Replacements in a three-dimensional minibinder model against a bacterial PKD domain-containing protein

The target is a PKD domain-containing protein from Bacteria.

Target sequence: MPGKVEILAIPRKGMGPMDVQFEAIVTELQGTIRFRWHFGDGEESCDKVPPPHLYQAGQYSVVLEAVDVSGRRYTASIGIDAASPG

Starting binder sequence, a minibinder: DEEERALDELLFDEFVASIPPEYAEAREAFERDLREYGRRNAAYRRLFRIFARIYLRNMERIRSPRDREAYLRGMVENYREKVAELAERLRRR

This is the structural model for those sequences.
Amino acid sequence: MPGKVEILAIPRKGMGPMDVQFEAIVTELQGTIRFRWHFGDGEESCDKVPPPHLYQAGQYSVVLEAVDVSGRRYTASIGIDAASPG
Amino acid sequence: DEEERALDELLFDEFVASIPPEYAEAREAFERDLREYGRRNAAYRRLFRIFARIYLRNMERIRSPRDREAYLRGMVENYREKVAELAERLRRR
């Protein structure tokens, strides 16, 4: 099977301010994998499972990059919608 | 391990207790899924831990009854979506 990376984000939608738990889900990737998260608010992380990330009200595009031991790159993205109250 | 499972059970009890009576069907569905899947399968247990932890964390910031109601409705939809996504991934393995 080909390797891939996916984003688990809980929740994806809600009301801001909102904590979101992210996790990188890897399938059929070999060796140690390097991760980089771009949370869409200017913050970044290199963790496979970052700490809960607090979003203010807004809409964000989250990008996850992963690089395997052979240097092959994988990406995934997901939208986060933290609606304004009222 | 045994200590981690004990901590998960405390978290799950707190989460279930936090669901208001007007959402009894959602509470019952979660308790049933915990019994049938979350306590029997490590991947499901991990997902339920994430949901419980994040829900409780976010609810601490929400004081308005109206805003709590809106958030809980979104949480129910999100929970069901994530359970379905995990089930699909497990079928493919």

All structures here are computed models, and every change in binding is a prediction, not a measurement.

1. In this binder, p.Ile54Glu + p.Tyr71Leu is predicted to reduce binding, and by a large margin, so the starting design remains the best design so far. Ile54 sits on helix 3 and packs against the target's Ile10, Pro11, Gln21 and Pro52, while Tyr71 on helix 4 only grazes the target's Pro11. The model finds no dependable placement for the mutant, so its new contacts cannot be read. A likely reason is that Glu brings a negative charge into a largely nonpolar patch, but the two replacements are not separated.

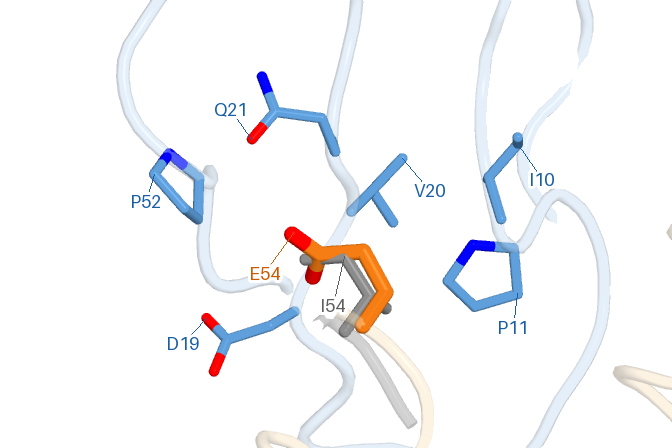
Close-up of p.Ile54Glu, with the old side chain in gray, the new one in orange and the target's Ile10, Pro11, Asp19, Val20, Gln21 and Pro52 in blue. Throughout, dashed lines are the polar contacts of just the one model drawn; the text goes by what most predictions agree on, which may be fewer bonds.

2. If p.Phe51Leu + p.Arg93His is tested, it should come out far behind the best design so far, which is still the starting design. Phe51, on helix 3, packs against the target's Ile10. Arg93 lies in the loop at the chain's end and has no lasting contact with the target. Again the mutant has no trustworthy pose. Leu is nonpolar like Phe but smaller and not aromatic, so it may cover Ile10 less well; this remains an inference, since His93 arrives at the same time.

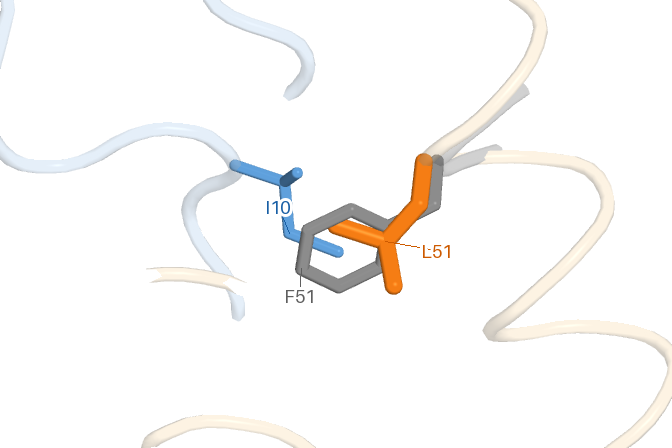
Close-up of p.Phe51Leu beside the target's Ile10.

3. The complex formed by the target and the binder bearing p.Arg57Asn + p.Arg66Val is likely looser than with the best design so far, and neither replacement is kept. On helix 3, Arg57 forms a salt bridge with the target's Asp19 and packs on both Asp19 and Pro52. Asn57 keeps only a faint touch on Asp19. On helix 4, Arg66 skims the target's Gly86, and Val66 loses even that. The probable cause is that Asn, shorter and uncharged, cannot replace the salt bridge to Asp19, though the share owed to Val66 is unknown.

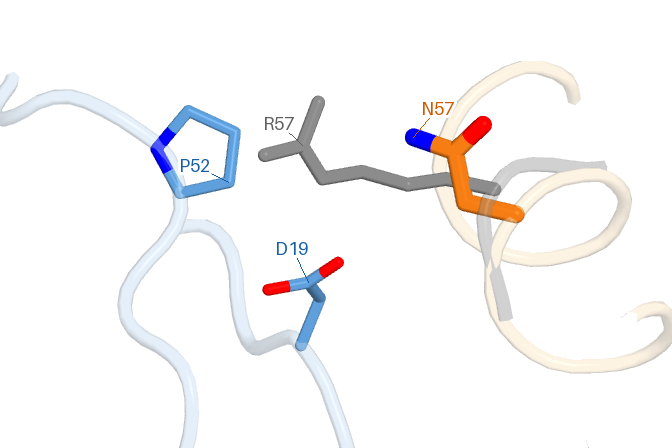
Close-up of p.Arg57Asn beside the target's Asp19 and Pro52.

4. Applied to the best design so far, p.Leu47Trp + p.Glu81Lys is predicted to disfavor binding strongly, and the starting design stays in place. Leu47 on helix 3 makes only light contact with the target's Ile10, and Glu81 on helix 4 has no steady partner on the target. The mutant cannot be placed with confidence, so the contacts do not explain the size of the drop. Trp is much bulkier than Leu and may not fit at position 47, but Lys81 also reverses a charge, and the pair cannot be untangled.

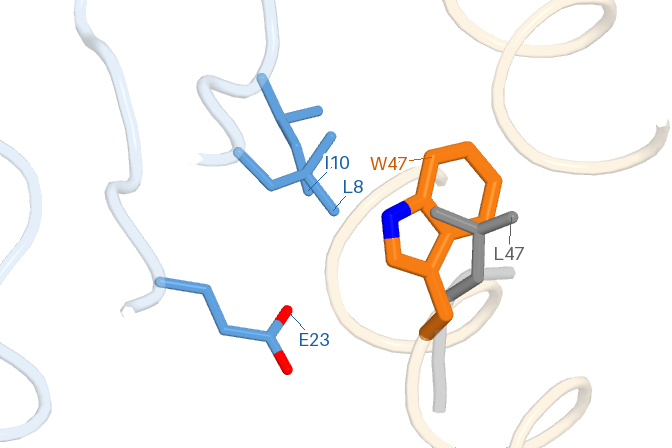
Close-up of p.Leu47Trp beside the target's Leu8, Ile10 and Glu23.

5. Predicted binding by the p.Arg93Met mutant resembles that of the best design so far, and the replacement is not carried forward. Position 93 is in the terminal loop, where neither the original Arg nor the new Met holds a lasting contact with the target. Swapping a charged side chain for a nonpolar one therefore probably matters little here, because the target is not engaged either way.

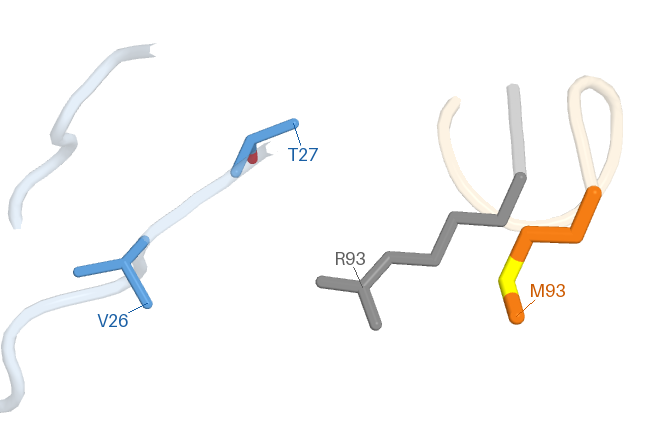
Close-up of p.Arg93Met, with the target's Val26 and Thr27 drawn.

6. In this binder, p.Ile54Met + p.Tyr71Phe is predicted to boost binding by a large margin, and both replacements are carried forward in a new best design so far. On helix 3, Met54 still packs on the target's Ile10, Gln21 and Pro52; it gains Asp19 and Val20 and gives up Pro11. On helix 4, Phe71 packs firmly on Pro11, where Tyr71 only brushed it, and the binder's neighboring Met75 now packs there too. Both new side chains are nonpolar, which plausibly suits the target's Ile10, Val20 and prolines. The gain belongs to the pair, as neither replacement is tried alone.

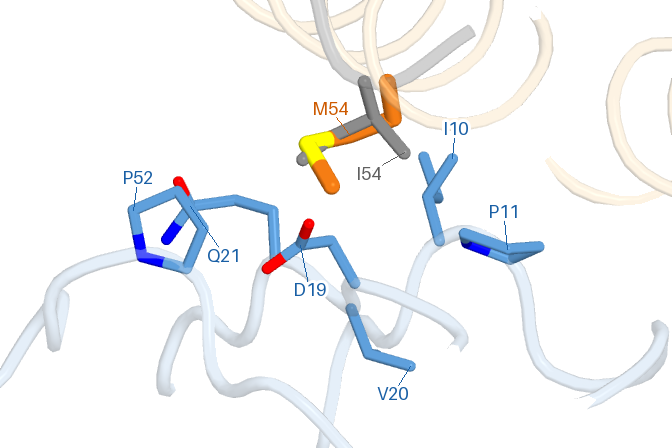
Close-up of p.Ile54Met beside the target's Ile10, Pro11, Asp19, Val20, Gln21 and Pro52.

7. If p.Leu47Pro is tested, it should come out behind the best design so far, which is unchanged. Leu47, within helix 3, lightly touches the target's Leu8 and Ile10; Pro47 keeps only a light touch on Ile10. Elsewhere, the binder's Glu77 and Glu81 gain salt bridges with the target's Lys13 and Arg12, while the binder's Arg89 no longer packs on the target's Ile25. The new salt bridges do not rescue the mutant. Proline fits poorly inside a helix, so the replacement probably disturbs helix 3 itself.

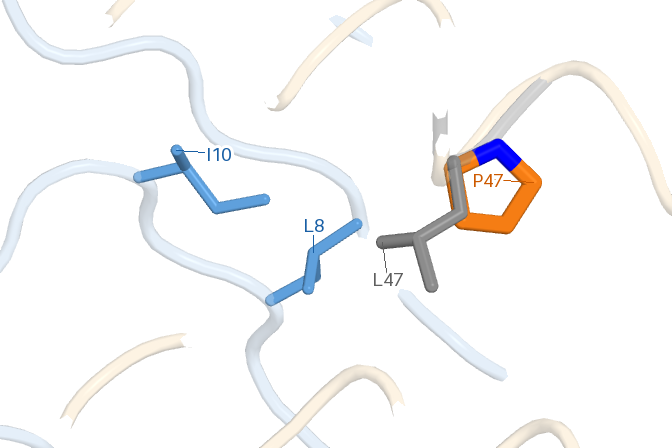
Close-up of p.Leu47Pro beside the target's Leu8 and Ile10.

8. The complex formed by the target and the binder bearing p.Phe48Leu is likely looser than with the best design so far, so Phe48 is retained. This helix 3 residue has no steady contact with the target, either as Phe or as Leu, and the interface contacts do not explain the loss. One possibility is that the larger aromatic ring helps pack the binder's own interior, which would affect binding indirectly.

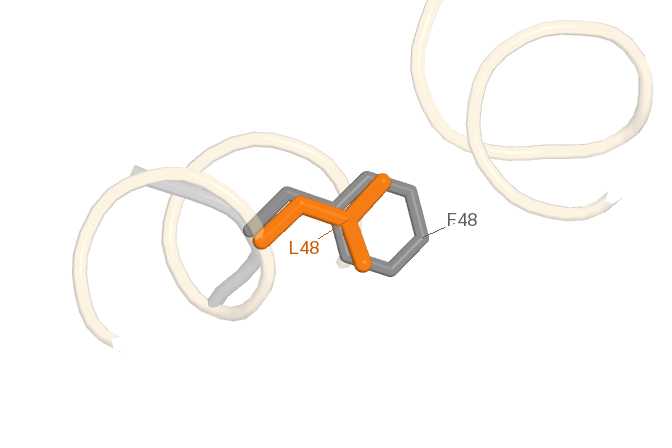
Close-up of p.Phe48Leu, with no target residue close enough to be drawn.

9. Applied to the best design so far, p.Arg61Trp + p.Met75Phe is predicted to disfavor binding, and neither replacement is kept. On helix 3, Arg61 forms a salt bridge with the target's Asp19; Trp61 packs instead on the target's Pro17 and Leu54. On helix 4, Met75 packs on the target's Pro11, whereas Phe75 only grazes Pro11 and Ile10. The binder's Asn78 gains a hydrogen bond to the backbone of the target's Arg12, and the binder's Glu81 a salt bridge with that same Arg12, but the binder's Arg89 loses its packing on Ile25. Trp has no charge to pair with Asp19, which may outweigh its new nonpolar contacts, though Phe75 could share the blame.

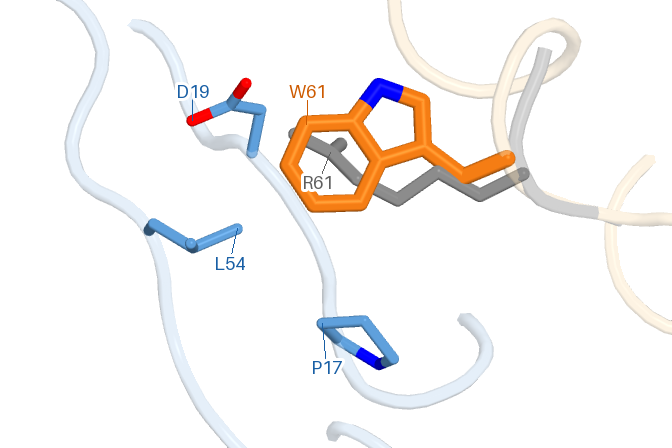
Close-up of p.Arg61Trp beside the target's Pro17, Asp19 and Leu54.

10. Predicted binding by the p.Met54Lys + p.Asn78Phe mutant trails far behind that of the best design so far, which stands. Met54 on helix 3 packs on the target's Ile10, Asp19, Val20, Gln21 and Pro52. Asn78 on helix 4 makes light contact with the target's Ala9, Ile10, Pro11 and Arg12. The mutant has no reliable pose, so what replaces these contacts is unknown. Lys probably suffers from placing a charge among nonpolar neighbors, despite Asp19 being close, but bulky Phe78 may contribute as well.

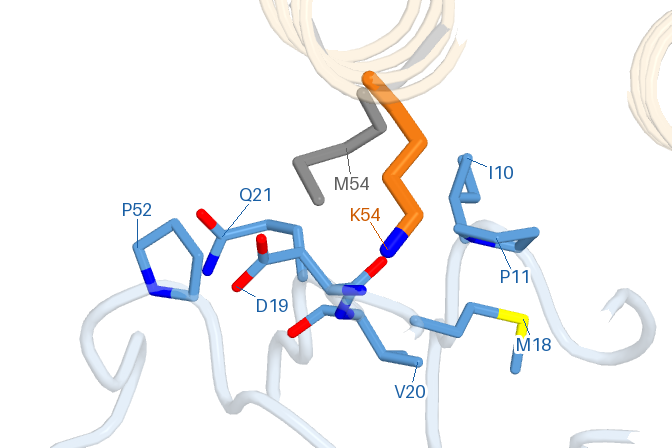
Close-up of p.Met54Lys, with the mutant laid onto the earlier design's pose beside the target's Ile10, Pro11, Met18, Asp19, Val20, Gln21 and Pro52.

11. In this binder, p.Ala70Arg is not predicted to alter binding, and the best design so far keeps Ala70. On helix 4, Ala70 has no steady contact with the target, while Arg70 packs on the target's Met15. Arg is long enough to reach where Ala cannot, yet this added contact brings no predicted gain. Perhaps the benefit of touching Met15 is offset by the cost of holding a long, flexible side chain in place.

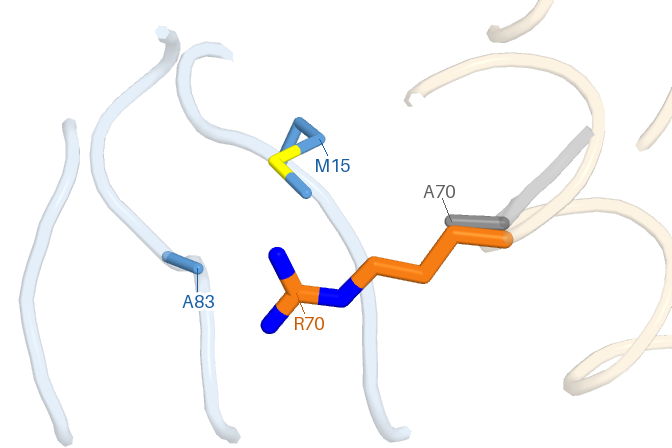
Close-up of p.Ala70Arg beside the target's Met15 and Ala83.

12. If p.Gly74Met is tested, it should come out ahead of the best design so far, and Met74 is carried forward. Gly74, on helix 4, has no side chain and no steady contact with the target; Met74 packs on the target's Gly14. Other binder residues gain too: Arg61 packs on the target's Pro17, and Asn78 packs on Pro11 and makes a hydrogen bond to the backbone of Arg12. With a single replacement, the gain can be assigned to position 74, most simply because Met supplies nonpolar surface where there was none.

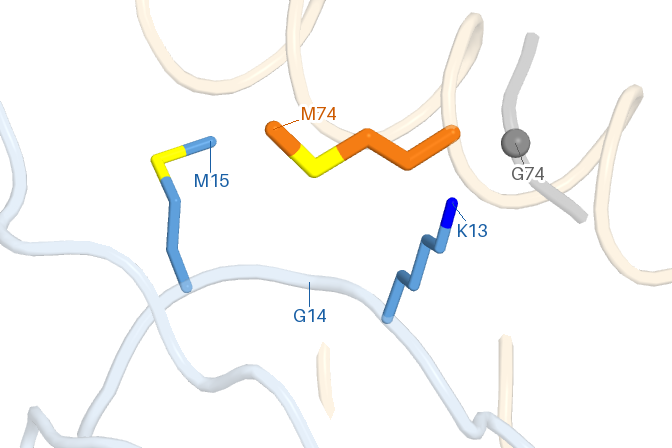
Close-up of p.Gly74Met beside the target's Lys13, Gly14 and Met15.

13. The complex formed by the target and the binder bearing p.Ala70Arg + p.Lys82Leu is likely tighter than with the best design so far, and both replacements are carried forward. On helix 4, Arg70 turns a light touch on the target's Met15 into packing and adds a hydrogen bond to the backbone of Ser84. Lys82 packs on the target's Leu8 and Ile10 but lies near the like-charged Arg12; Leu82 keeps Ile10 and removes that clash of charge. Elsewhere in the binder, Leu47 packs on Leu8, Met74 packs on Met15 and Glu81 forms a salt bridge with Lys13, while Arg89 leaves Ile25. Relief from the repulsion near Arg12 is a plausible reason. Arg70 alone was neutral in an earlier background, which hints at Leu82 without proving it.

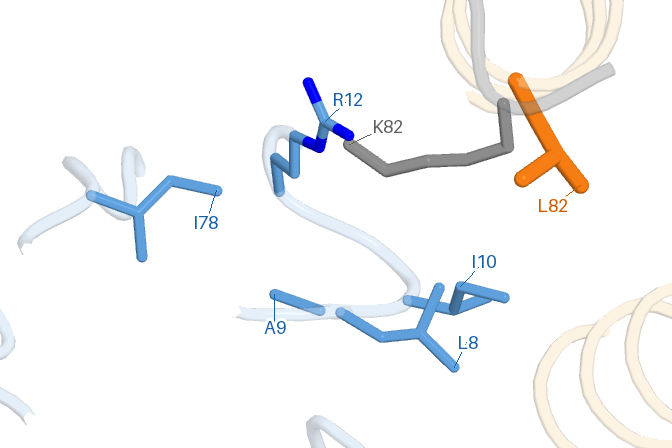
Close-up of p.Lys82Leu beside the target's Leu8, Ala9, Ile10, Arg12 and Ile78.

14. Applied to the best design so far, p.Met54Arg + p.Glu81Asp is predicted to disfavor binding strongly, and neither replacement is kept. On helix 3, Arg54 still packs on the target's Ile10, Gln21 and Pro52, adds Pro11 and forms a salt bridge with Asp19, but loses Val20. On helix 4, Asp81 trades Glu81's salt bridge with the target's Lys13 for a faint touch on Arg12. The binder's Ile50 gains packing on Glu23, and its Ile62 and Phe71 gain packing on Met15. Against this, the binder's Arg57 leaves Pro52, Leu82 leaves Ile10 and Glu85 loses its salt bridge with Arg12. Asp is shorter than Glu and may fall short of Lys13, but the contacts do not show how much of the drop comes from each replacement.

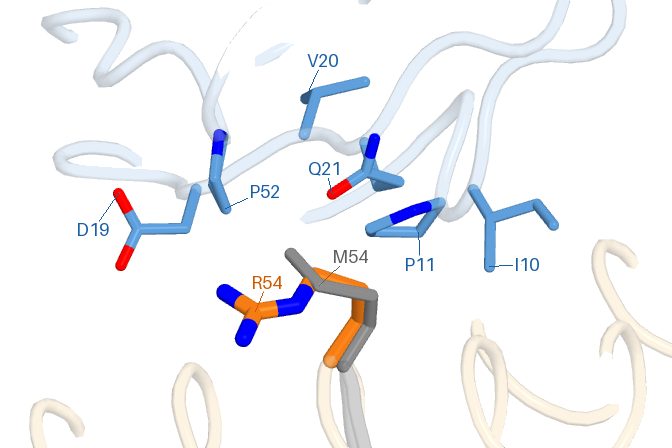
Close-up of p.Met54Arg, from the mutant that also carries p.Glu81Asp, beside the target's Ile10, Pro11, Asp19, Val20, Gln21 and Pro52.

15. Predicted binding by the p.Met54Arg + p.Phe71Tyr mutant trails far behind that of the best design so far, which is again unchanged. Met54 on helix 3 has the same packing partners on the target as before, Ile10, Asp19, Val20, Gln21 and Pro52, and Phe71 on helix 4 now packs on the target's Gly14. No dependable pose emerges for the mutant. The charge on Arg54 probably sits badly in this mostly nonpolar patch, while Tyr71 adds a polar hydroxyl whose separate effect is not resolved.

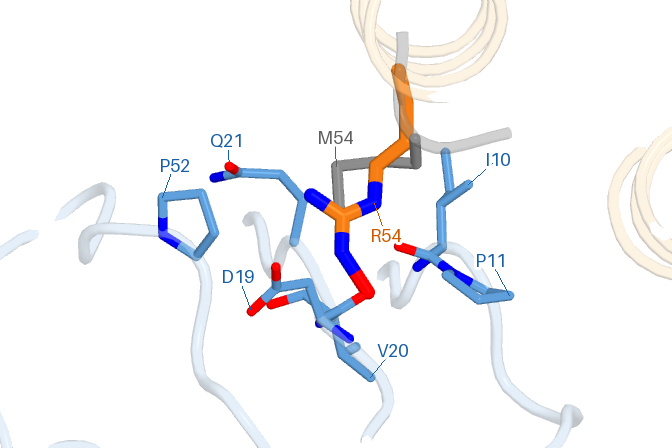
Close-up of p.Met54Arg, from the mutant that also carries p.Phe71Tyr, beside the target's Ile10, Pro11, Asp19, Val20, Gln21 and Pro52.

16. In this binder, p.Glu9Asp + p.Glu69Ala is not predicted to alter binding, and the best design so far is left as it is. Glu9 on helix 1 and Glu69 on helix 4 have no steady contact with the target, and neither do Asp9 and Ala69. The absence of any contact to lose is the likely reason for the neutral result.

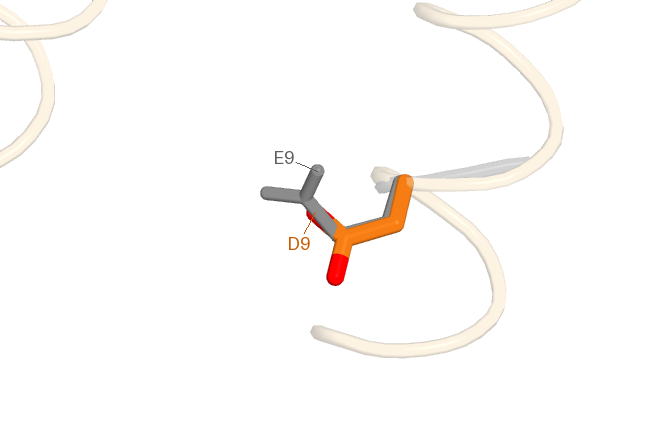
Close-up of p.Glu9Asp, with no target residue close enough to be drawn.

The overall best is the design reached with p.Ala70Arg + p.Lys82Leu, which also carries Met54, Phe71 and Met74. It is predicted to bind far better than the starting design.

Final binder sequence: DEEERALDELLFDEFVASIPPEYAEAREAFERDLREYGRRNAAYRRLFRIFARMYLRNMERIRSPRDRERFLRMMVENYRELVAELAERLRRR

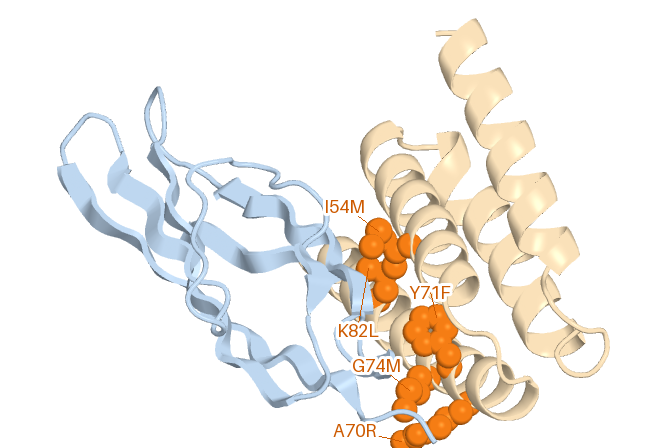
The whole final complex, with the target in pale blue, the binder in pale orange and the side chains that differ from the start as orange spheres.

What this target wants from a binder, as far as the predictions go, is a nonpolar center flanked by well-placed charges, presented by helices 3 and 4. At the center, the predictions favor Met54 over Ile, together with Phe71, against the target's Ile10, Val20 and Pro52. Glu, Lys and Arg at position 54 all fall far behind, even when Arg pairs with Asp19, though each was tried with a second replacement. Phe51 also seems worth keeping on Ile10: its exchange for Leu came with a change at position 93, a site that tolerates Met. On helix 4, Met74 is favored on its own evidence, and Leu82 looks better than a Lys near the target's Arg12, though it was tested only alongside Arg70.

Around this center, charge should oppose charge. Arg57 and Arg61 suit the target's Asp19, and Arg46 suits Glu23; losing the charge at 57 or 61 accompanies weaker predicted binding. Glu81 and Glu85 face the target's Lys13 and Arg12, where an acidic side chain of sufficient length appears useful. Asn78 offers hydrogen bonds to the target's backbone, and bulky Phe there is doubtful. Arg92 remains close to the like-charged Lys4, an untested weak point.

The predictions also advise against Pro47 within helix 3 and against replacing Phe48, which matters without touching the target. Trp47 is a doubtful choice, too, since it was tried only beside a charge reversal. Changes at positions that do not meet the target, such as 9, 69 and 93, can be neutral, but Phe48 shows that lack of contact is no guarantee.